Biochemist: The target is a PIN domain-containing protein from Cyanobacteriota: MVDLYILDTDCVSLILYNQPQLIANTAKHQVAITIVTVQELFNGWVNRINDTSQINNLPQLYSKFWTTVKYLQTMEILDFTPEADHCLKQLLTNNPPLRKNRLQKDMRIGAIALSIGATVVTRNQKDFTQIPRLKIEDWTL

The starting nanobody, numbered sequentially along its chain, is: QVQLQESGGGLVQAGGSLRLSCAVSGITFSDYDMYWYRQAPGKQRELVAIIDSDGDTRYADSAKGRFTISRDNTKNTVYLQMDNLKPEDTAVYYCNAVDLLFGYWGQGTQVTVSS

The two are predicted to dock like this:
């Protein structure tokens, strides 16, 4: 059995900057991202492209978005399955403070991880440590 | 042409303070998460502090309580205030700017803390 590690959105960004500890760990382990990270990256580019102050920067923005799409095609991407949804609903039912809107993407990533026994790799331990029984590592420290 | 220029390093006695600055040009600075890293001789580069585009901060354990990261979006500059410096803080300090999957590094500034 191989332990699976889920990189959160911030960690995916750091791989592209050749951060040594993160790159070394991705070489040692089976890594994936989730469809929630894909959503966050797409929302980021859509928001920048739709910002009217950026009208003179569209070729650069679309080029970065296209590069993001091509990069994501090289990644293992985990779906938000019915099993993950069950984990999410139990998590939020049993832990009302985690229902805050700003936490929901992190809760969805955590629920995917719980549903398959994976470890979340993140720099933002504050939000993820609130999820009971979730395995968390920070590969940047 | 994206440029990240660190400054404010130097030699300081243990217990002293330094303020590092990183001036950034060629990007929409307010979109970027900003990072300070450091690298001591013979060691791997390690994260020191983060300030995201919303202004939220995070610190490595070795920096908590002694270092403060801040940003001024009107000057396109990120700062690292380092207080109560120790010899083990001796390193080259780098700023790093990241927006989504794209980022840039500065060339670094030397901080040397003598006992």
């Amino acid at each position: 059995m191989v332990d699976l590690y889920i990189l959160d959105t911030d960690c995916v960004s750091l791989i592209l900057y050749n951060q040594p500890q993160l790159i070394a760990n991705t070489a040692k382990h089976q890594v994936a991202i989730t469809i929630v990270t894909v959503q966050e990256l797409f929302n980021g580019w859509v928001n920048r492209i739709n910002d009217t102050s950026q009208i003179n920067n569209l070729p650069q923005l679309y080029s970065k978005f296209w590069t993001t799409v091509k990069y994501l095609q090289t990644m293992e991407i985990l779906d938000f399955t019915p099993e993950a949804d069950h984990c999410l609903k139990q998590l939020l039912t049993n832990n009302p403070p985690l229902r805050k809107n700003r936490l929901q993407k992190d809760m969805r990533i955590g629920a995917i991880a719980l549903s398959i026994g994976a470890t979340v790799v993140t720099r933002n331990q504050k939000d993820f440590t609130q999820i009971p029984r979730l395995k968390i590592e920070d590969w940047t420290l | 042409q994206v440029q990240l220029q660190e400054s404010g390093g130097g030699l300081v006695q243990a217990g002293g303070s330094l303020r590092l600055s990183c001036a950034v040009s060629g990007i929409t600075f307010s979109d970027y998460d900003m990072y300070w890293y450091r690298q001591a001789p013979g060691k791997q580069r390690e994260l020191v502090a983060i300030i995201d585009s919303d202004g939220d901060t995070r610190y490595a354990d070795s920096a908590k309580g002694r270092f403060t990261i801040s940003r001024d979006n009107t000057k396109n500059t990120v700062y690292l205030q380092m207080d109560n410096l120790k010899p083990e803080d001796t390193a080259v300090y780098y700023c790093n700017a990241v927006d989504l999957l794209f980022g840039y590094w500065g060339q670094g500034t030397q901080v040397t803390v003598s006992s």

Every structure and binding outcome here is computed rather than measured.

What would you anticipate from mutating the binder's Y to F at position 35, V to F at 98 and G to S at 103?

Structural biologist: A predicted improvement, making this the current lead. In CDR1, position 35 gives up hydrogen bonding and packing with target R123 to rest against target L14. In CDR3, position 98 moves from target Y17 to S13 and L14, while 103 trades a backbone hydrogen bond to Y17 for packing. Two rings may cover the greasy L14 well, but the pose also shifts, and no single mutation can take the credit.

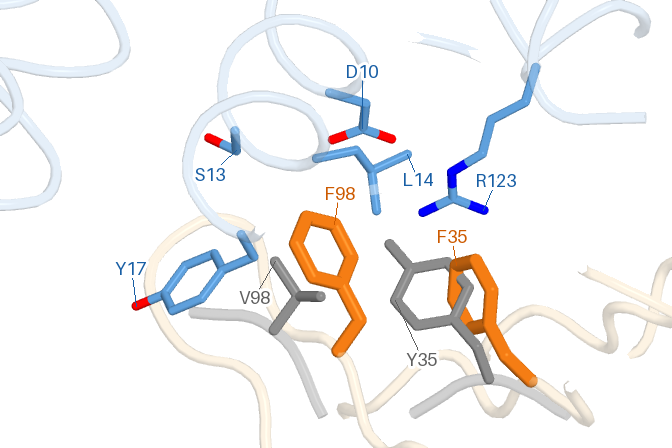
V to F at position 98 and Y to F at 35, old side chains gray and new orange, with target S13, L14, Y17 and R123 in blue. These views use one predicted model apiece and draw its polar contacts as dashes; some don't hold up in repeat predictions, and the text doesn't count them.

Biochemist: Is F to W at position 98, with L to D at 100, a gain or a loss?

Structural biologist: Seemingly a large loss, with no reliable pose predicted. The lead's L100 lies against target T9 and L41, where burying a charge would probably be costly. Tryptophan may also crowd target S13 and L14.

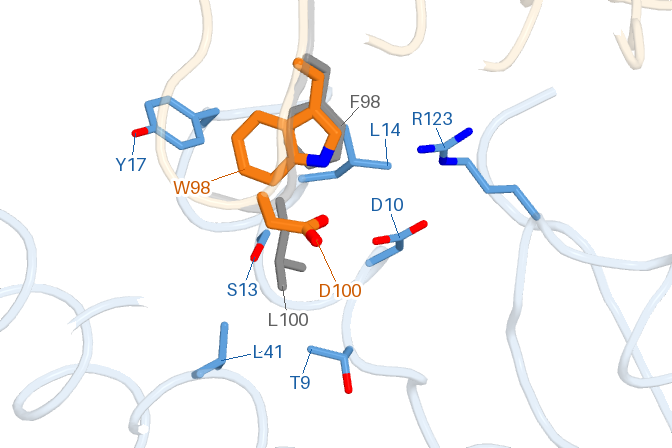
L to D at position 100 and F to W at 98, overlaid on the earlier pose, near target T9, S13, L14 and L41.

Biochemist: Do D to E at position 56, Y to V at 59 and S to Y at 103 make a better binder?

Structural biologist: No, a worse one in the prediction, and its placement is uncertain. Lengthening binder D56 could disturb its salt bridge to target K126, and tyrosine may not fit where S103 meets target Y17. Binder Y59 only grazes target L141.

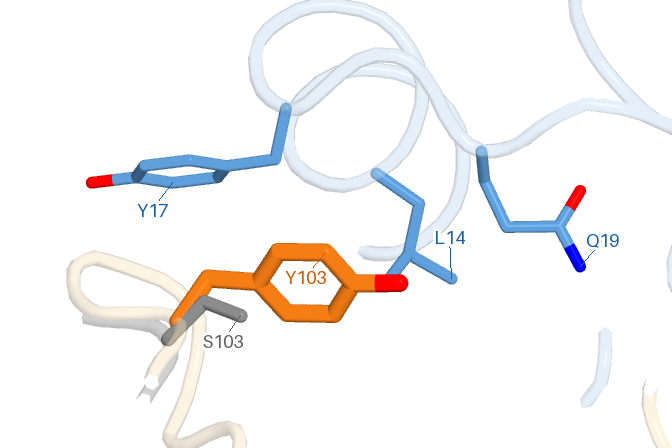
S to Y at position 103, near target L14, Y17 and Q19.

Biochemist: What would you expect from F to Y at position 35, D to E at 99 and S to G at 103?

Structural biologist: A steep predicted decline, without a dependable pose. Two mutations restore starting residues where the lead touches target L14 and Y17, and the third lengthens the acid paired with target R48. Those contacts don't reveal which matters most.

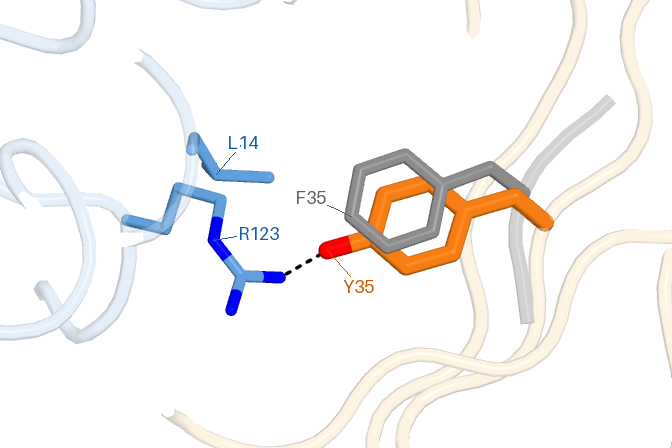
F to Y at position 35, near target L14 and R123.

Biochemist: Is F to E at position 102, with S to P at 103, a gain or a loss?

Structural biologist: Apparently a loss, and the modelled binder finds no clear position. The lead's F102 nestles among target W45, R48, L61 and K64. Glutamate removes that ring, while proline may constrain the backbone beside target Y17.

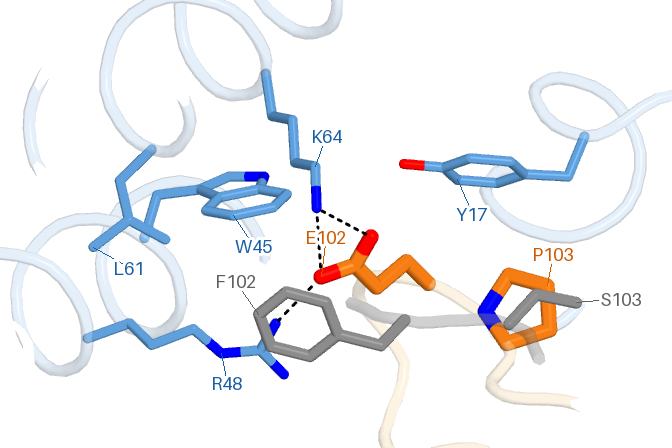
F to E at position 102 and S to P at 103, near target Y17, W45, R48, L61 and K64.

Biochemist: Do S to T at position 53, Y to F at 59 and L to F at 100 improve the binder?

Structural biologist: Yes, they are predicted to, and all three enter the current lead. Binder position 53 still has no consistent partner, and 59 still brushes target L141. Like leucine, F100 sits against target T9 and L41, its backbone hydrogen bonded to S13. The ring may fill that space better, but the unchanged contacts don't explain the gain.

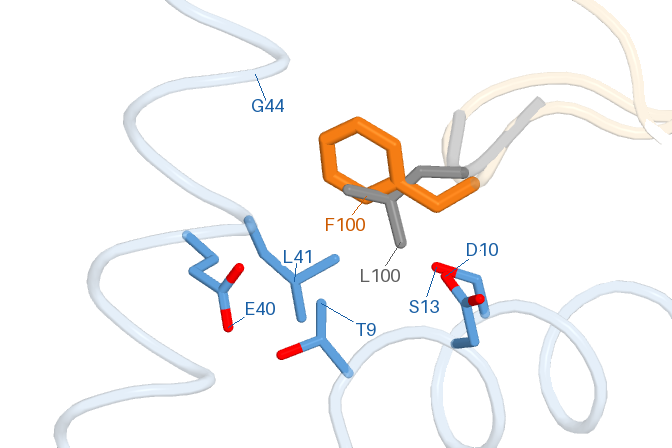
L to F at position 100, near target T9, S13, E40 and L41.

Biochemist: What do you anticipate for F to Y at position 98 with L to D at 101?

Structural biologist: A sharp computed decline, leaving no trustworthy pose. The lead's L101 presses against target G44, W45 and R48, with a backbone hydrogen bond to Y17. Aspartate probably suits that largely nonpolar contact poorly, despite the arginine. Tyrosine also adds a hydroxyl to the ring covering target L14.

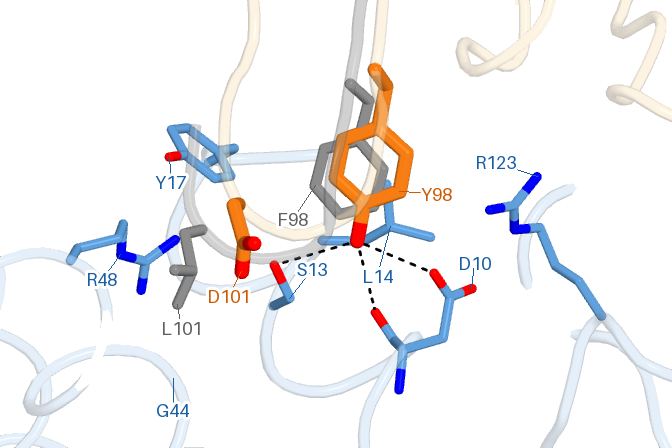
F to Y at position 98 and L to D at 101, near target L14, Y17, G44 and R48.

Biochemist: Gain or loss for R to K at position 58, F to M at 98 and L to F at 101?

Structural biologist: Seemingly a heavy loss, with the predicted pose unresolved. Binder R58 forms a salt bridge with target D138 and a hydrogen bond to the backbone of target R123, which lysine may struggle to do together. The other mutations reshape side chains lying against target L14 and W45.

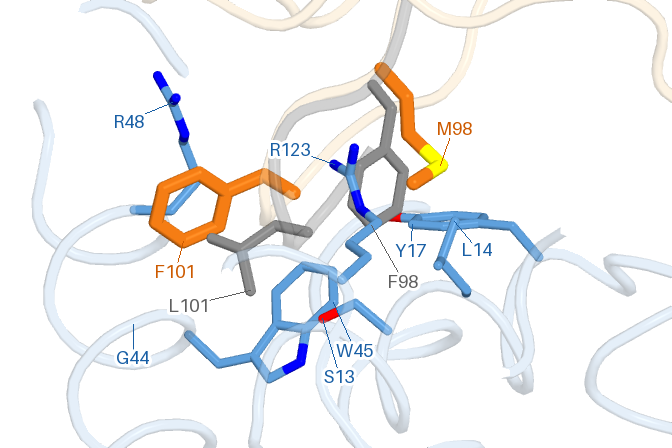
L to F at position 101 and F to M at 98, near target S13, L14, G44 and W45.

Biochemist: Is the binder better with F to L at positions 35 and 59, plus F to W at 102?

Structural biologist: No, it is predicted to be far worse and cannot be placed reliably. Leucine may not span target L14 and R123 as the lead's F35 does, and tryptophan may be too bulky among target W45, R48, L61 and K64. Binder position 59 has little contact to lose.

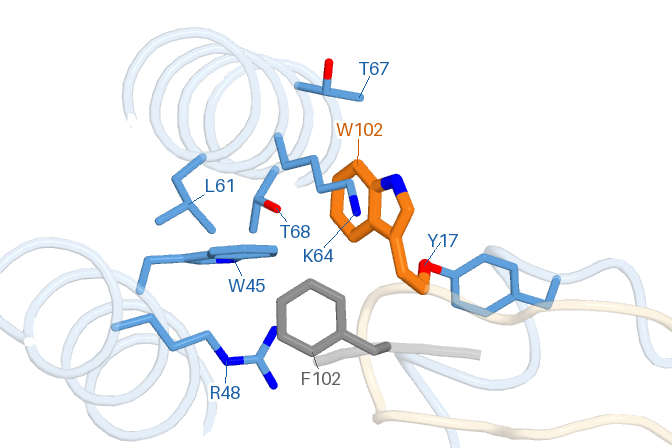
F to W at position 102, near target W45, R48, L61 and K64.

Biochemist: What if F to W at position 102 comes with I to T at 50 and R to T at 58?

Structural biologist: Another large predicted decline, with no settled pose. Threonine cannot replace binder R58's salt bridge to target D138, while I50 only skims target R123, T140 and L141. Tryptophan is suspect again, but neither mutant isolates it.

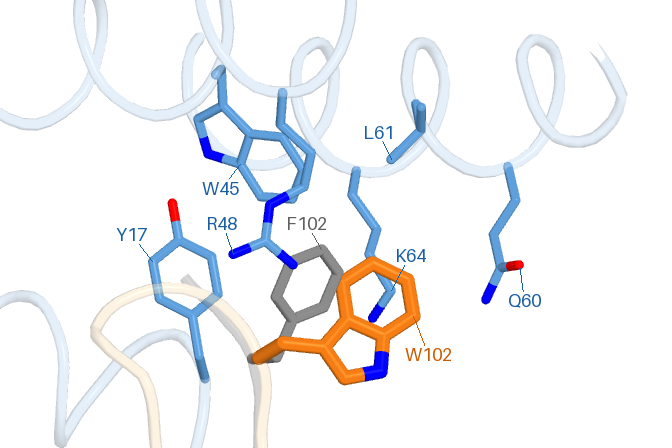
F to W at position 102, near target Y17, W45, Q60 and L61.

Biochemist: Are F to Y at position 59, F to L at 100 and S to G at 103 a gain or a loss?

Structural biologist: Seemingly a major loss, with no convincing modelled complex. Binder Y59 and L100, facing target L141 and L41 respectively, both belong to an earlier lead. That casts suspicion on glycine, which removes the side chain beside target Y17 and may loosen the loop.

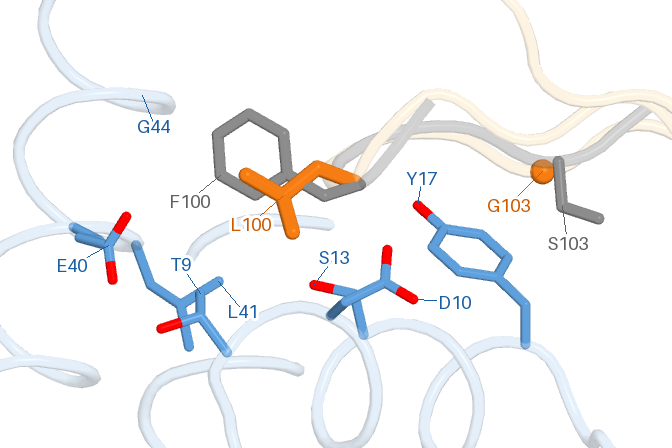
F to L at position 100 and S to G at 103, near target T9, Y17 and L41.

Biochemist: Do F to V at position 35, F to L at 98 and F to Y at 102 make a better binder?

Structural biologist: No, a much worse one by prediction, with its orientation unclear. Both rings covering target L14 become smaller side chains, which could leave gaps. The ring beside target W45 and L61 also gains a hydroxyl that may lack a partner.

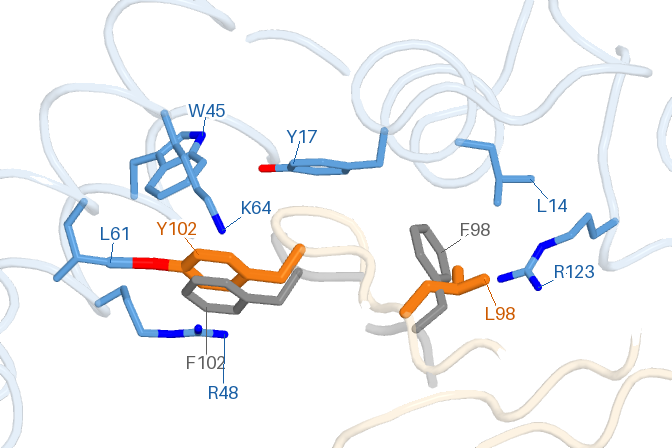
F to Y at position 102 and F to L at 98, near target L14, Y17, W45 and L61.

Biochemist: What would you anticipate from D to K at position 99 with F to E at 102?

Structural biologist: A large predicted improvement, and both join the current lead. The salt bridge to target R48 passes from binder position 99 to E102, replacing the ring's packing, while K99 merely brushes target S13. Elsewhere, binder F98 adds contact with target Y17, and Y37 with target P20. Two like-charge pairings disappear, binder D33 with target D10 and binder R58 with target R123, although the latter's hydrogen bond goes too.

The earlier E102 mutant keeps D99 and carries P103, so glutamate's value probably depends on its neighbours, perhaps on having no rival acid near target R48.

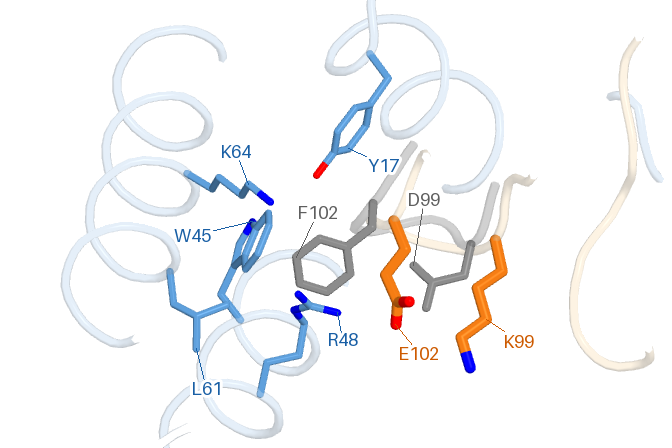
F to E at position 102 and D to K at 99, near target Y17, W45, R48 and K64.

Biochemist: Gain or loss for F to Q at position 98, L to I at 101 and S to I at 103?

Structural biologist: Apparently a severe loss, with no firm pose predicted. Glutamine removes the ring lying across target S13, L14 and Y17. Isoleucine branches close to the backbone, which might disturb binder L101's backbone hydrogen bonds to target S13 and Y17, or crowd S103's place beside Y17.

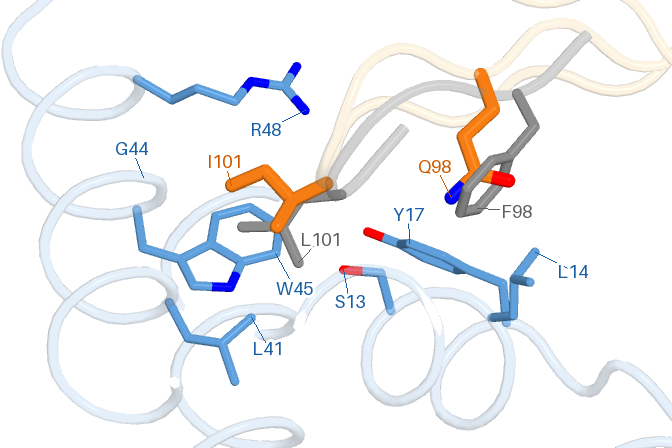
L to I at position 101 and F to Q at 98, near target S13, L14, Y17 and W45.

Biochemist: Do F to R at position 35, L to V at 101 and E to D at 102 improve binding?

Structural biologist: No, predicted binding is far worse, and the arrangement is uncertain. Arginine brings charge to a position facing target L14. The shorter valine may fall short of target G44 and W45, and aspartate may not reach target R48.

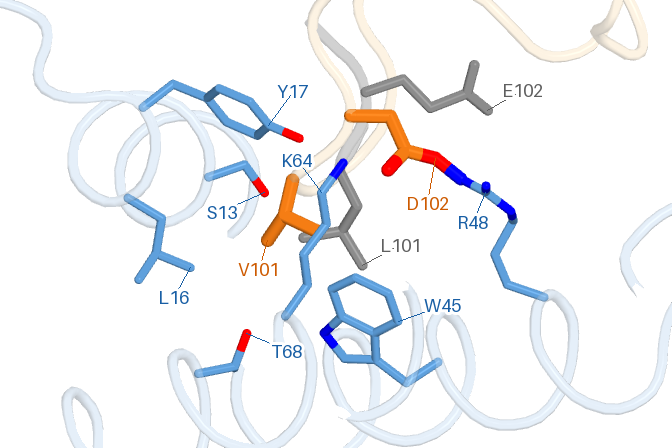
L to V at position 101 and E to D at 102, near target S13, Y17, W45 and R48.

Biochemist: What do you expect from D to Q at position 33, D to E at 54 and L to Y at 101?

Structural biologist: A steep computed decline, without a credible pose. Glutamine removes the charge paired with target R123, and glutamate lengthens an acid paired with target K126. Tyrosine may be too large against target G44 and W45.

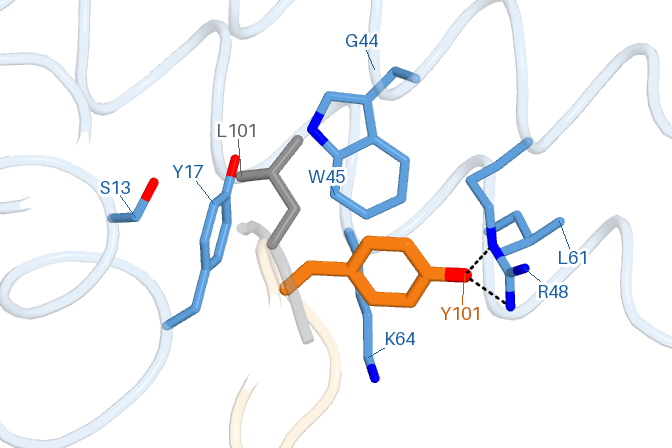
L to Y at position 101, near target S13, Y17, G44 and W45.

Biochemist: Are D to E at position 33, F to P at 59 and F to A at 98 a gain or a loss?

Structural biologist: A large predicted loss. Alanine loses the packing against target S13, L14 and Y17. Binder E33 keeps the salt bridge to target R123 but approaches the like-charged target D10, while P59 still grazes target L141. Binder D54 also parts from target K126, and binder L47 from target T140, so several causes are plausible.

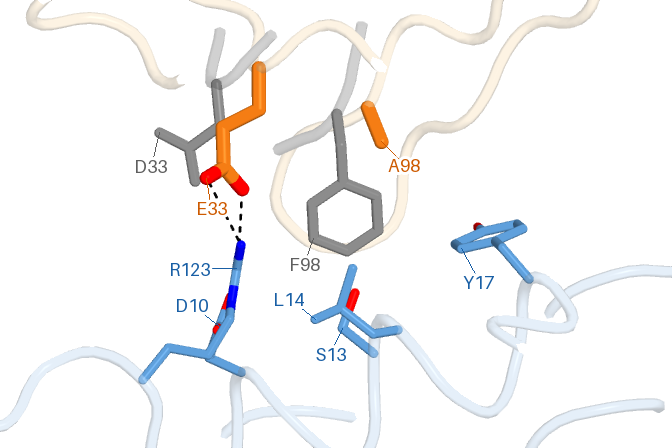
F to A at position 98 and D to E at 33, near target D10, S13, L14, Y17 and R123.

Biochemist: Which design comes out best overall?

Structural biologist: The current lead, predicted to bind far better than the start through a confidently modelled interface. It carries F35, T53, F59, F98, K99, F100, E102 and S103: QVQLQESGGGLVQAGGSLRLSCAVSGITFSDYDMFWYRQAPGKQRELVAIIDTDGDTRFADSAKGRFTISRDNTKNTVYLQMDNLKPEDTAVYYCNAFKFLESYWGQGTQVTVSS

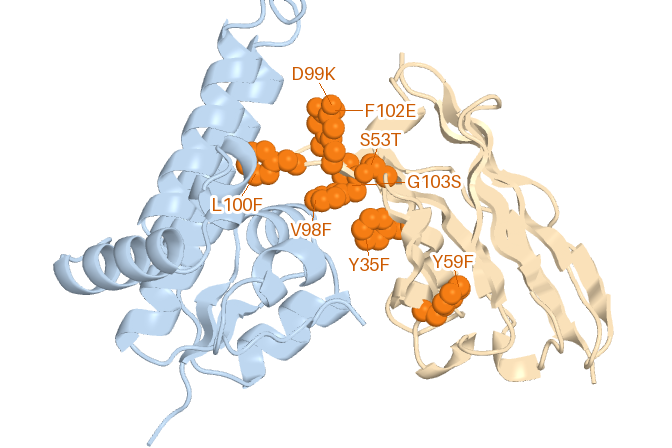
The whole final complex, target pale blue and binder pale orange, with side chains that differ from the start as orange spheres.

Biochemist: What does this target want from a binder?

Structural biologist: The predictions favor a nonpolar centre: binder F35 and F98 over target L14, F100 against target T9, S13, E40 and L41, and L101 against target G44 and W45, its backbone hydrogen bonded to S13 and Y17. A small serine at 103 sits beside target Y17, while binder L47 and I50 cover target L141.

Around that centre they favor complementary charges: binder D33 with target R123, D54 and D56 with target K126, R58 with target D138, and E102, accompanied by K99, with target R48.

They disfavor mutants that put charge into the nonpolar centre, replace F35, F98 or L101 even with similar residues, or swap S103 for glycine, proline or something bulky. Because the mutations come in groups, each preference at a single position remains an inference.